# Designing an antibody against a HicB antitoxin

The target is a HicB family antitoxin from a type II toxin-antitoxin system of Acidobacteriota, possibly just one domain of the protein.

Target sequence: MKKKLEYYLKLPYTLLVHRAADGVYEVSIAELDGCLSHGTTLEEALSMIEDAKRCWIEANLEAGDPIPKPDREYLTAMLELYDLHLARQQAV

Its site spans strands carrying Leu16, His18, Glu26 and Leu36, a loop containing Asp33, and a helical surface running through Tyr74, Met78, Tyr82 and His85. The binder is an antibody Fv with a heavy chain (HC) and a light chain (LC).

Starting design: VH: QVQLQQPGAEVVKPGASVRLSCKASGYTFTWAIMNWVKQRPGQGLEWIGNIILENGETNHNEKFKSKATLTADTSSSTAYMQLSSLTSDDSAVYYCARQNIFQFRFKYWGQGTTLTVSS VL: DVQMTQSPASLSVSVGETVTITCRASENIRKILAWYQQKQGKSPQLLVYAASKRAAGVPSRFSGSGSGTQYSLKINSLQSEDFGSYYCQHSTVFYTTFGSGTKLEIK

Predicted structure:
Amino acid sequence: MKKKLEYYLKLPYTLLVHRAADGVYEVSIAELDGCLSHGTTLEEALSMIEDAKRCWIEANLEAGDPIPKPDREYLTAMLELYDLHLARQQAV
Amino acid sequence: QVQLQQPGAEVVKPGASVRLSCKASGYTFTWAIMNWVKQRPGQGLEWIGNIILENGETNHNEKFKSKATLTADTSSSTAYMQLSSLTSDDSAVYYCARQNIFQFRFKYWGQGTTLTVSS
Amino acid sequence: DVQMTQSPASLSVSVGETVTITCRASENIRKILAWYQQKQGKSPQLLVYAASKRAAGVPSRFSGSGSGTQYSLKINSLQSEDFGSYYCQHSTVFYTTFGSGTKLEIK
């Protein structure tokens, strides 16, 4: 358990940061569905996401659920498609 | 975590319009998309369109562009789909499905509304 | 827009068998592909996303694979609860396409 946990904690997961319309900062780990934190400041949200990551991975290891590894090619493709769609919306 | 609540059934007459609702509860991620999916009896899933919940922008399957109007009320966490000029071909189950904007998959689904257009 | 061709349309198989369902995209979709299971009378449930990543709670007998235009869902050692319909999906930020579906029936 501890050796598996430390293995995943070292992986280069991607943080997605979004500031909502009400000013709250929301942080998620792109590869770990449902791994979220939030805060009224970015520092608060960022400090909480590391604990959320640990809890997410621990819960999934204990349940025997799969833990995704980072996939940079998939994430790059998603971001490129998102950028293309944003450009298309603004041109319309 | 997220639960999507849809009315179970609607019965309407041909030629009418109907507004279907999808209320999110539990957790709301503000950078999210609500999708709508049609399934006729014994048939597959058809994507109708979506709405970006934060700003109200919509996208449609071209087949449904004139049939469906998508709106949302963020203060009540409710998305709406209005279907116009109803015919028997519109009789189907309609699902809402919530997606995170960077997670191109539908994790949370409503239980569906069965729409019956009685002739 | 991308079109998805799913096969077979139906399968009649026994508990304990292994099946493979395929989905072909009209262009390279870079692993942006998900699989859903739908039991009769129920809403679809996510099984696999990003071509090969299992959703939480999904049994390990389900596995996804593929890249480019060719993708597969494999179900090892079928259980009685696995019968139902299966759909592949390609989704971008602003549009979604489902495969036509595969109905998995008990033999």

Numbering is sequential along each chain, and residues without an HC or LC label belong to the target. All structures and binding effects here are computed, and none is measured. Each variant is built on, and compared with, the best so far, called the working design.

## The helical edge and the light chain's second loop

Q: What does HC p.Glu57Asp do?

A: Predicted binding is unchanged. The shorter acid in CDR-H2 keeps the hydrogen bond to Gln89 and also rests against that residue. The starting design stays.

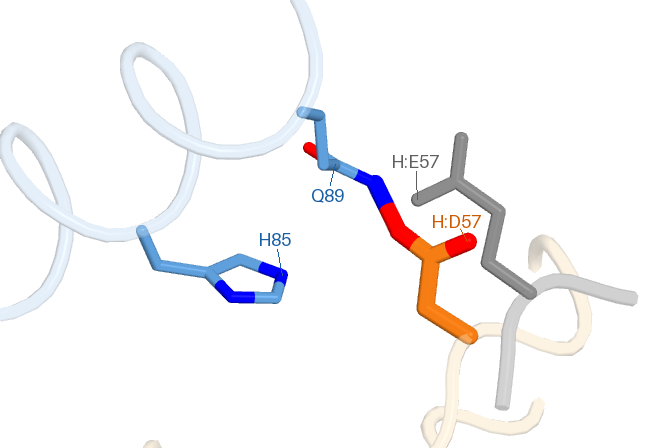
HC p.Glu57Asp near His85 and Gln89, with the old side chain gray, the new one orange and target residues blue. The close-ups each come from a single predicted structure, whose polar contacts are dashed; the text goes by what most predictions agree on, which may be fewer bonds.

Q: How does HC p.Glu57Leu compare?

A: It also ranks level and is not kept. Leucine replaces the hydrogen bond with simple packing against Gln89, suggesting that neither the bond nor the charge is essential.

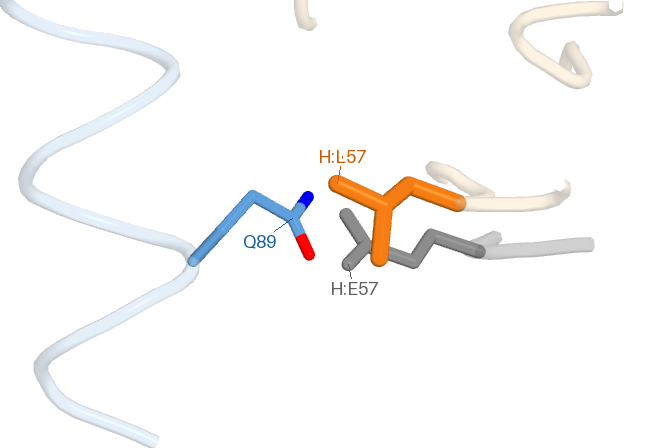
HC p.Glu57Leu beside Gln89.

Q: What follows from HC p.Thr28Ile + LC p.Lys53Asn?

A: Predicted affinity increases, and this becomes the working design. HC position 28 has no steady contact before or after. In CDR-L2, LC Asn53 gives up lysine's hydrogen bond to the Lys69 backbone and only grazes Pro68. Elsewhere, HC Phe104 gains packing on Tyr74 and LC Arg30 on Glu73, so the benefit may be indirect. Neither swap can be credited alone.

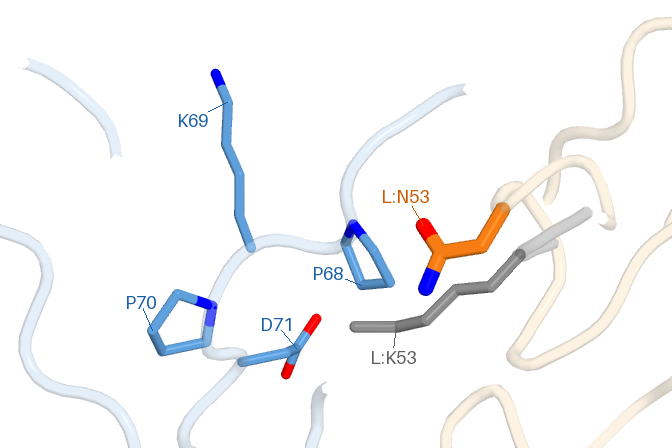
LC p.Lys53Asn with Pro68, Lys69, Pro70 and Asp71.

## The central surface and its acidic border

Q: What happens with HC p.Thr30Asn + HC p.Ile101Arg?

A: The variant is predicted to bind more weakly. HC Thr30 has no steady contact in the working design, whereas asparagine hydrogen-bonds to Glu26. In CDR-H3, however, HC Arg101 loses isoleucine's packing on Tyr82 and just brushes His18. Putting a charge in place of that nonpolar contact may be the cost.

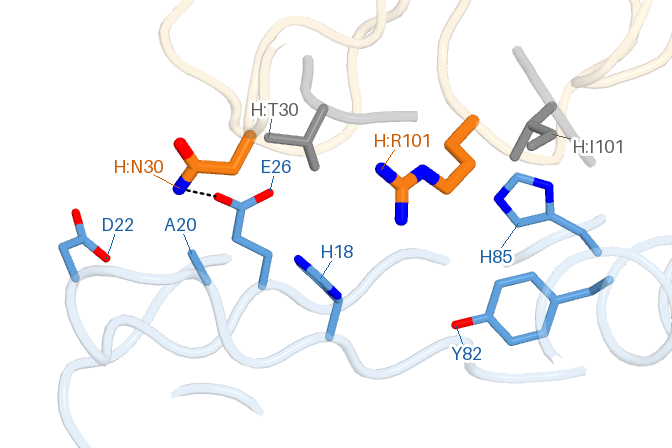
HC p.Thr30Asn + HC p.Ile101Arg among His18, Glu26, Tyr82 and His85.

Q: How does HC p.Ile52Pro + HC p.Phe104Thr + HC p.Arg105Met fare?

A: It ranks lower, and the model cannot place it confidently on the target. In the working design, HC Ile52 leans on His85, HC Arg105 grazes Asp33 and Tyr74, and HC Phe104 packs against Tyr74, Met78 and Leu81. Threonine is probably too small to cover that hydrophobic patch, though proline could also distort CDR-H2.

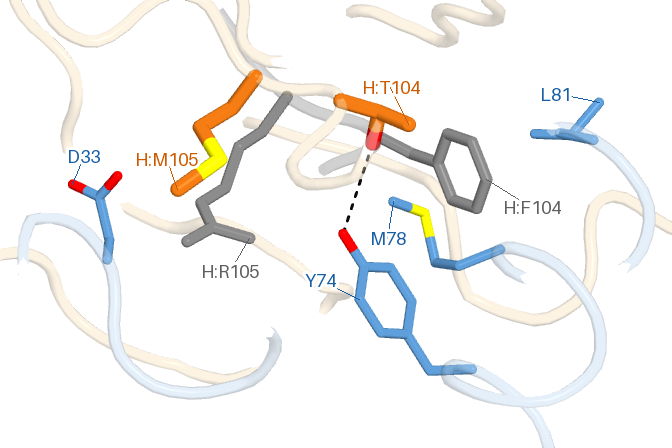
HC p.Phe104Thr + HC p.Arg105Met with Asp33, Tyr74, Met78 and Leu81.

Q: What about HC p.Ile101Val + LC p.Arg30His?

A: Predicted affinity holds steady, so the working design stays. HC Val101 leaves Tyr82 and barely reaches Leu16. In CDR-L1, LC His30 loses arginine's salt bridge to Glu80 but keeps the packing on Glu73 and Ala77 and hydrogen-bonds to Glu73. That bond, and a new one from HC Glu54 to His18, may offset the losses.

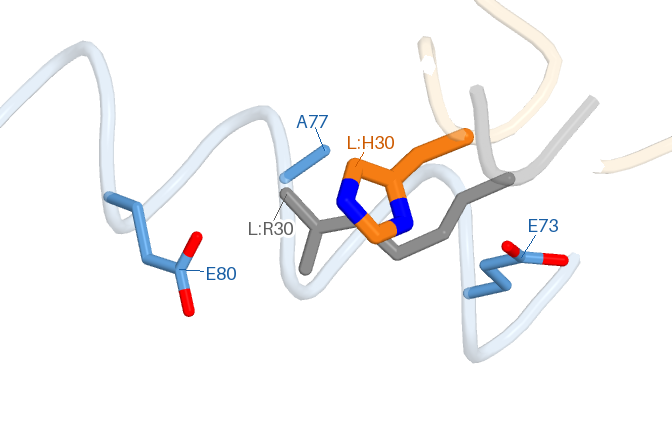
LC p.Arg30His beside Glu73, Ala77 and Glu80.

Q: What is the effect of HC p.Phe102Trp + LC p.Arg30Glu + LC p.Ala50Tyr?

A: Predicted binding is reduced, and no reliable pose emerges. HC Phe102 normally sits against Leu16, Met78 and Tyr82, and LC Ala50 against Tyr74, so larger rings might crowd either spot. LC Glu30 would bring negative charge near Glu73 and Glu80. Any of these could be responsible.

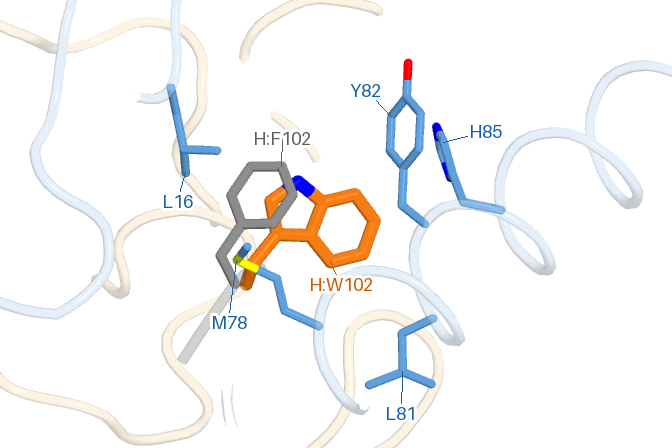
HC p.Phe102Trp with Leu16, Met78, Leu81, Tyr82 and His85.

Q: What does LC p.Arg30Lys do by itself?

A: Predicted affinity decreases, again without a trustworthy pose. Lysine keeps the positive charge, so charge alone seems insufficient. Arginine and histidine both have flat, hydrogen-bonding groups, which may suit the surface around Glu73 and Ala77 better.

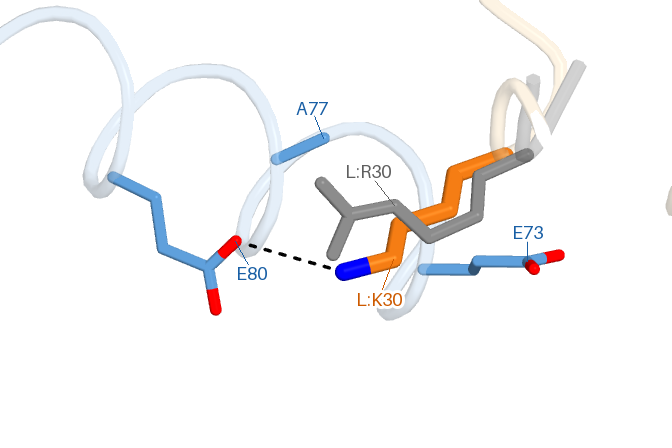
LC p.Arg30Lys near Glu73, Ala77 and Glu80.

## Around the rim

Q: Where does HC p.Asn55Val + LC p.Arg54Gly rank?

A: It ranks lower. HC Val55 loses asparagine's faint contact with His85 and Gln89, while LC position 54 skims Pro66 either way. The backbone hydrogen bond from LC Gly57 to Asp65 disappears, perhaps because the new glycine loosens that stretch.

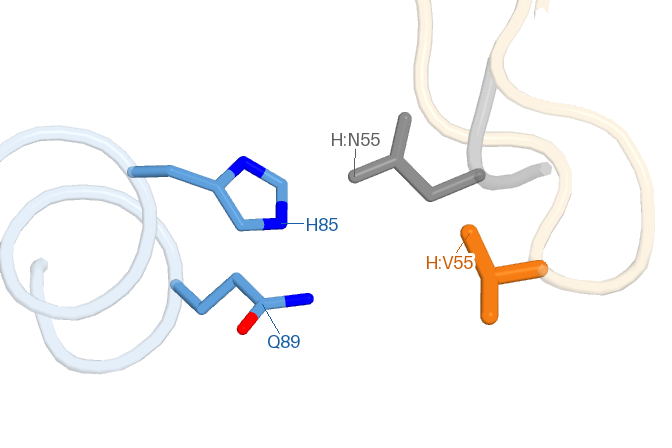
HC p.Asn55Val near His85 and Gln89.

Q: What comes of HC p.Thr30Ser?

A: Predicted binding is unchanged, and the swap is not kept. Serine in CDR-H1 forms backbone and side-chain hydrogen bonds with Glu26, where threonine has no steady partner. HC Trp31 also gains Tyr82, and HC Glu54 gains His18. Extra contacts need not improve a prediction.

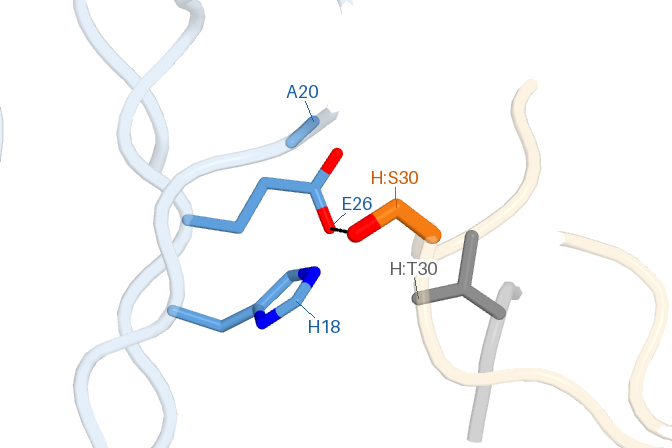
HC p.Thr30Ser beside His18, Ala20 and Glu26.

Q: And HC p.Asn55Ala + HC p.Glu57Arg?

A: This pair is predicted to bind more weakly. HC Ala55 drifts out of contact. HC Arg57 packs on Gln89, where glutamate only brushes His85, Arg88 and Gln89, but HC Asn59 loses its hydrogen bond to Arg88. Repulsion between the arginines may outweigh new polar contacts to His18 and Glu73.

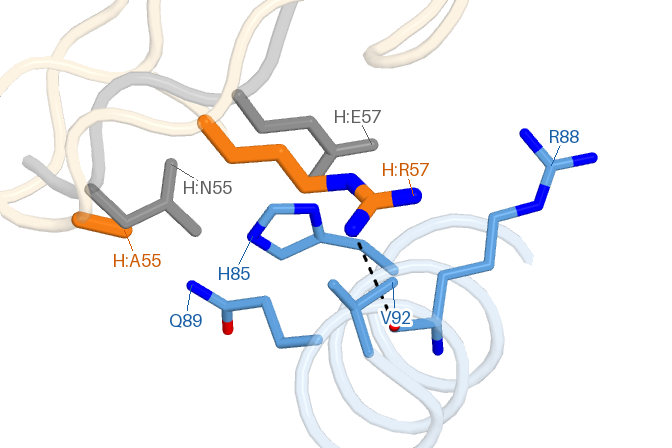
HC p.Asn55Ala + HC p.Glu57Arg with His85, Arg88, Gln89 and Val92.

Q: How does HC p.Tyr27Leu + HC p.Ile52Phe + LC p.Lys31Pro compare?

A: Predicted affinity falls. HC Leu27 loses tyrosine's packing on Leu36, and LC Pro31 exchanges a salt bridge to Asp71 for a glancing touch on Tyr74. HC Phe52 still meets His85, and HC Phe104 gains Ala77. The lost contacts are plausible causes, but their shares are unknown.

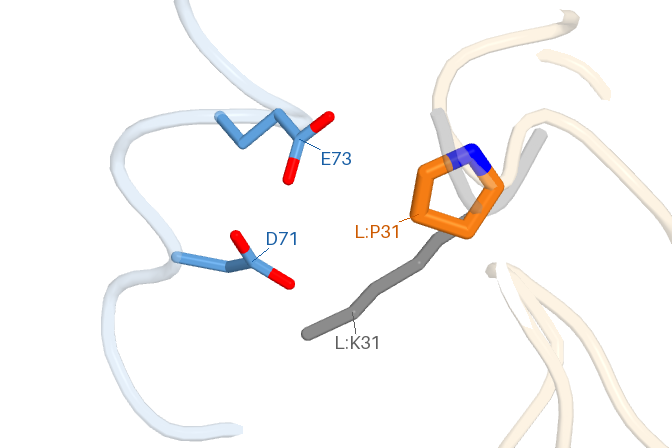
LC p.Lys31Pro near Asp71 and Glu73.

## The strands, the Asp33 loop and the hydrophobic patch

Q: What happens with HC p.Thr30Ser + HC p.Lys107Arg?

A: Predicted binding is improved, and both swaps enter the working design. HC Ser30 again bonds to Glu26. HC Arg107 keeps lysine's salt bridge to Asp33 and adds packing there. HC Tyr27 gains His38 and HC Phe29 gains Val27 and Ser28, although HC Phe102 leaves Leu16 and LC Gly57 leaves Asp65. Since serine alone makes no difference, the gain probably comes from arginine or the combination.

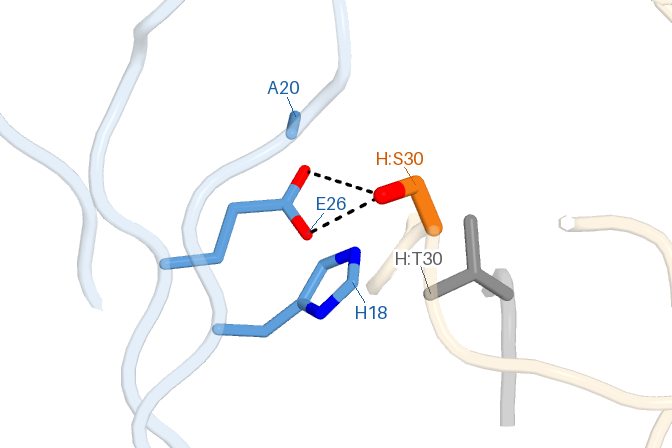
HC p.Thr30Ser with His18, Ala20 and Glu26.

Q: What does HC p.Arg105Tyr do?

A: It is predicted to bind more tightly and is carried forward. In the working design, HC Arg105 now forms a salt bridge with Asp33 and a hydrogen bond to the Ala30 backbone. Tyrosine instead hydrogen-bonds to Asp33 and packs against it. With HC Arg107 already supplying charge, a polar ring may be the more useful partner, despite lost contacts from HC Tyr27 to Leu36 and HC Gln103 to Tyr74.

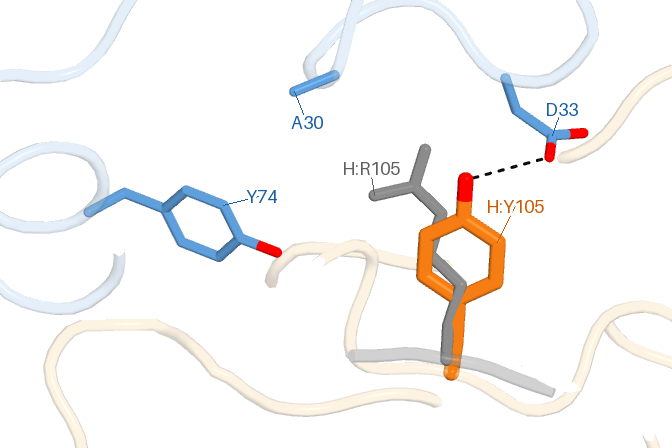
HC p.Arg105Tyr beside Ala30, Asp33 and Tyr74.

Q: How does HC p.Ile101Phe fare?

A: It ranks about the same and is not adopted. Isoleucine by now only grazes Leu16, while phenylalanine lies against His85. The ring seems to be accommodated without adding much.

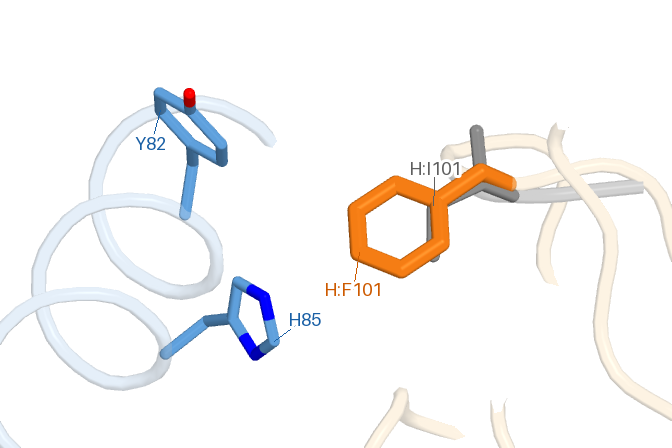
HC p.Ile101Phe near Tyr82 and His85.

Q: What about HC p.Phe29Tyr + HC p.Ile101Phe + HC p.Phe102Met?

A: This variant ranks higher and becomes the working design. HC Tyr29 loses His18 but keeps the packing on Glu26, Val27, Ser28 and Leu36, and adds a hydrogen bond to Ser28. HC Phe101 now covers both Tyr82 and His85. HC Met102 keeps Met78 and Tyr82 while trading His85 for Leu16. Flexible methionine may fit well beside the new ring, but the variant does not separate this from tyrosine's contribution.

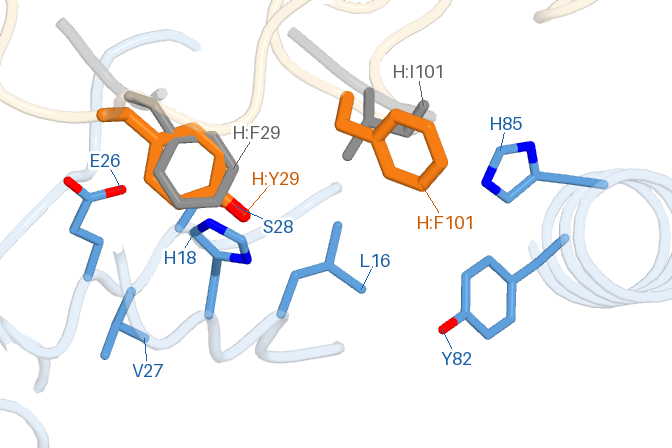
HC p.Phe29Tyr + HC p.Ile101Phe with Leu16, Glu26, Val27, Ser28, Tyr82 and His85.

Q: What follows from HC p.Ser30Gln + LC p.Asn28Arg?

A: Predicted affinity is about the same, and neither swap is kept. HC Gln30 retains the backbone bond to Glu26, packs on Ala20 and Glu26, and moves its side-chain bond to Asp22. LC Arg28 turns a faint touch on Glu73 into a salt bridge. These gains may be cancelled as HC Ile28 loses Leu36 and His38, and HC Tyr29 loses Val27.

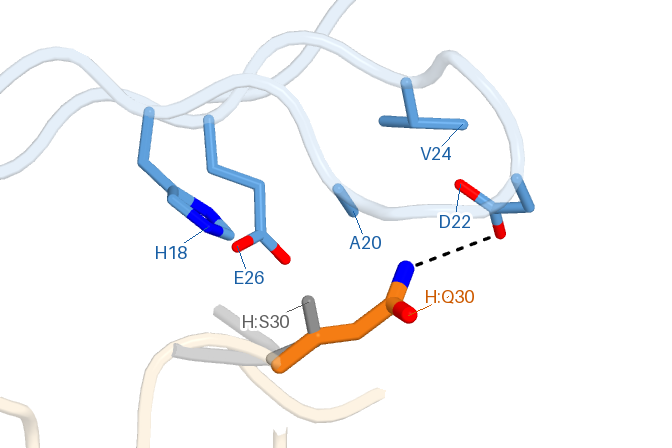
HC p.Ser30Gln among His18, Ala20, Asp22, Val24 and Glu26.

## What the target wants

The best design carries HC p.Thr28Ile + HC p.Phe29Tyr + HC p.Thr30Ser + HC p.Ile101Phe + HC p.Phe102Met + HC p.Arg105Tyr + HC p.Lys107Arg + LC p.Lys53Asn. It ranks far higher than the start, with a confidently predicted interface.

Final design: VH: QVQLQQPGAEVVKPGASVRLSCKASGYIYSWAIMNWVKQRPGQGLEWIGNIILENGETNHNEKFKSKATLTADTSSSTAYMQLSSLTSDDSAVYYCARQNFMQFYFRYWGQGTTLTVSS VL: DVQMTQSPASLSVSVGETVTITCRASENIRKILAWYQQKQGKSPQLLVYAASNRAAGVPSRFSGSGSGTQYSLKINSLQSEDFGSYYCQHSTVFYTTFGSGTKLEIK

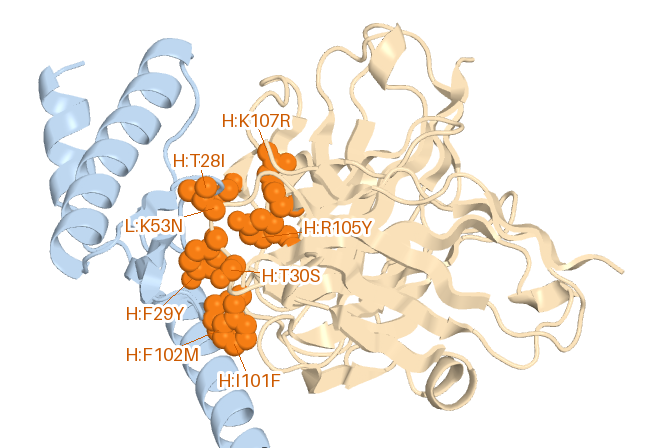
The final complex, with the target pale blue, the binder pale orange and side chains that differ from the start as orange spheres.

The predictions favor a hydrophobic center, with HC Phe101, HC Met102 and HC Phe104 covering Leu16, Tyr74, Met78, Leu81, Tyr82 and His85. Along the strands, they favor nonpolar HC Ile28 against Leu36 and His38, aromatic HC Tyr29 bonding to Ser28, and a polar residue at HC position 30 facing Glu26.

At the acidic border, they favor HC Tyr105 and HC Arg107 on Asp33, LC Lys31 on Asp71, and LC Arg30 between Glu73 and Glu80, where histidine also appears tolerable.

The clearest thing to avoid is lysine at LC position 30. Evidence from combined swaps also argues, less firmly, against charging or shrinking the hydrophobic center, adding bulk at HC position 102 or LC position 50, placing like charges together, replacing HC Asn55, and introducing proline or glycine into the contacting loops.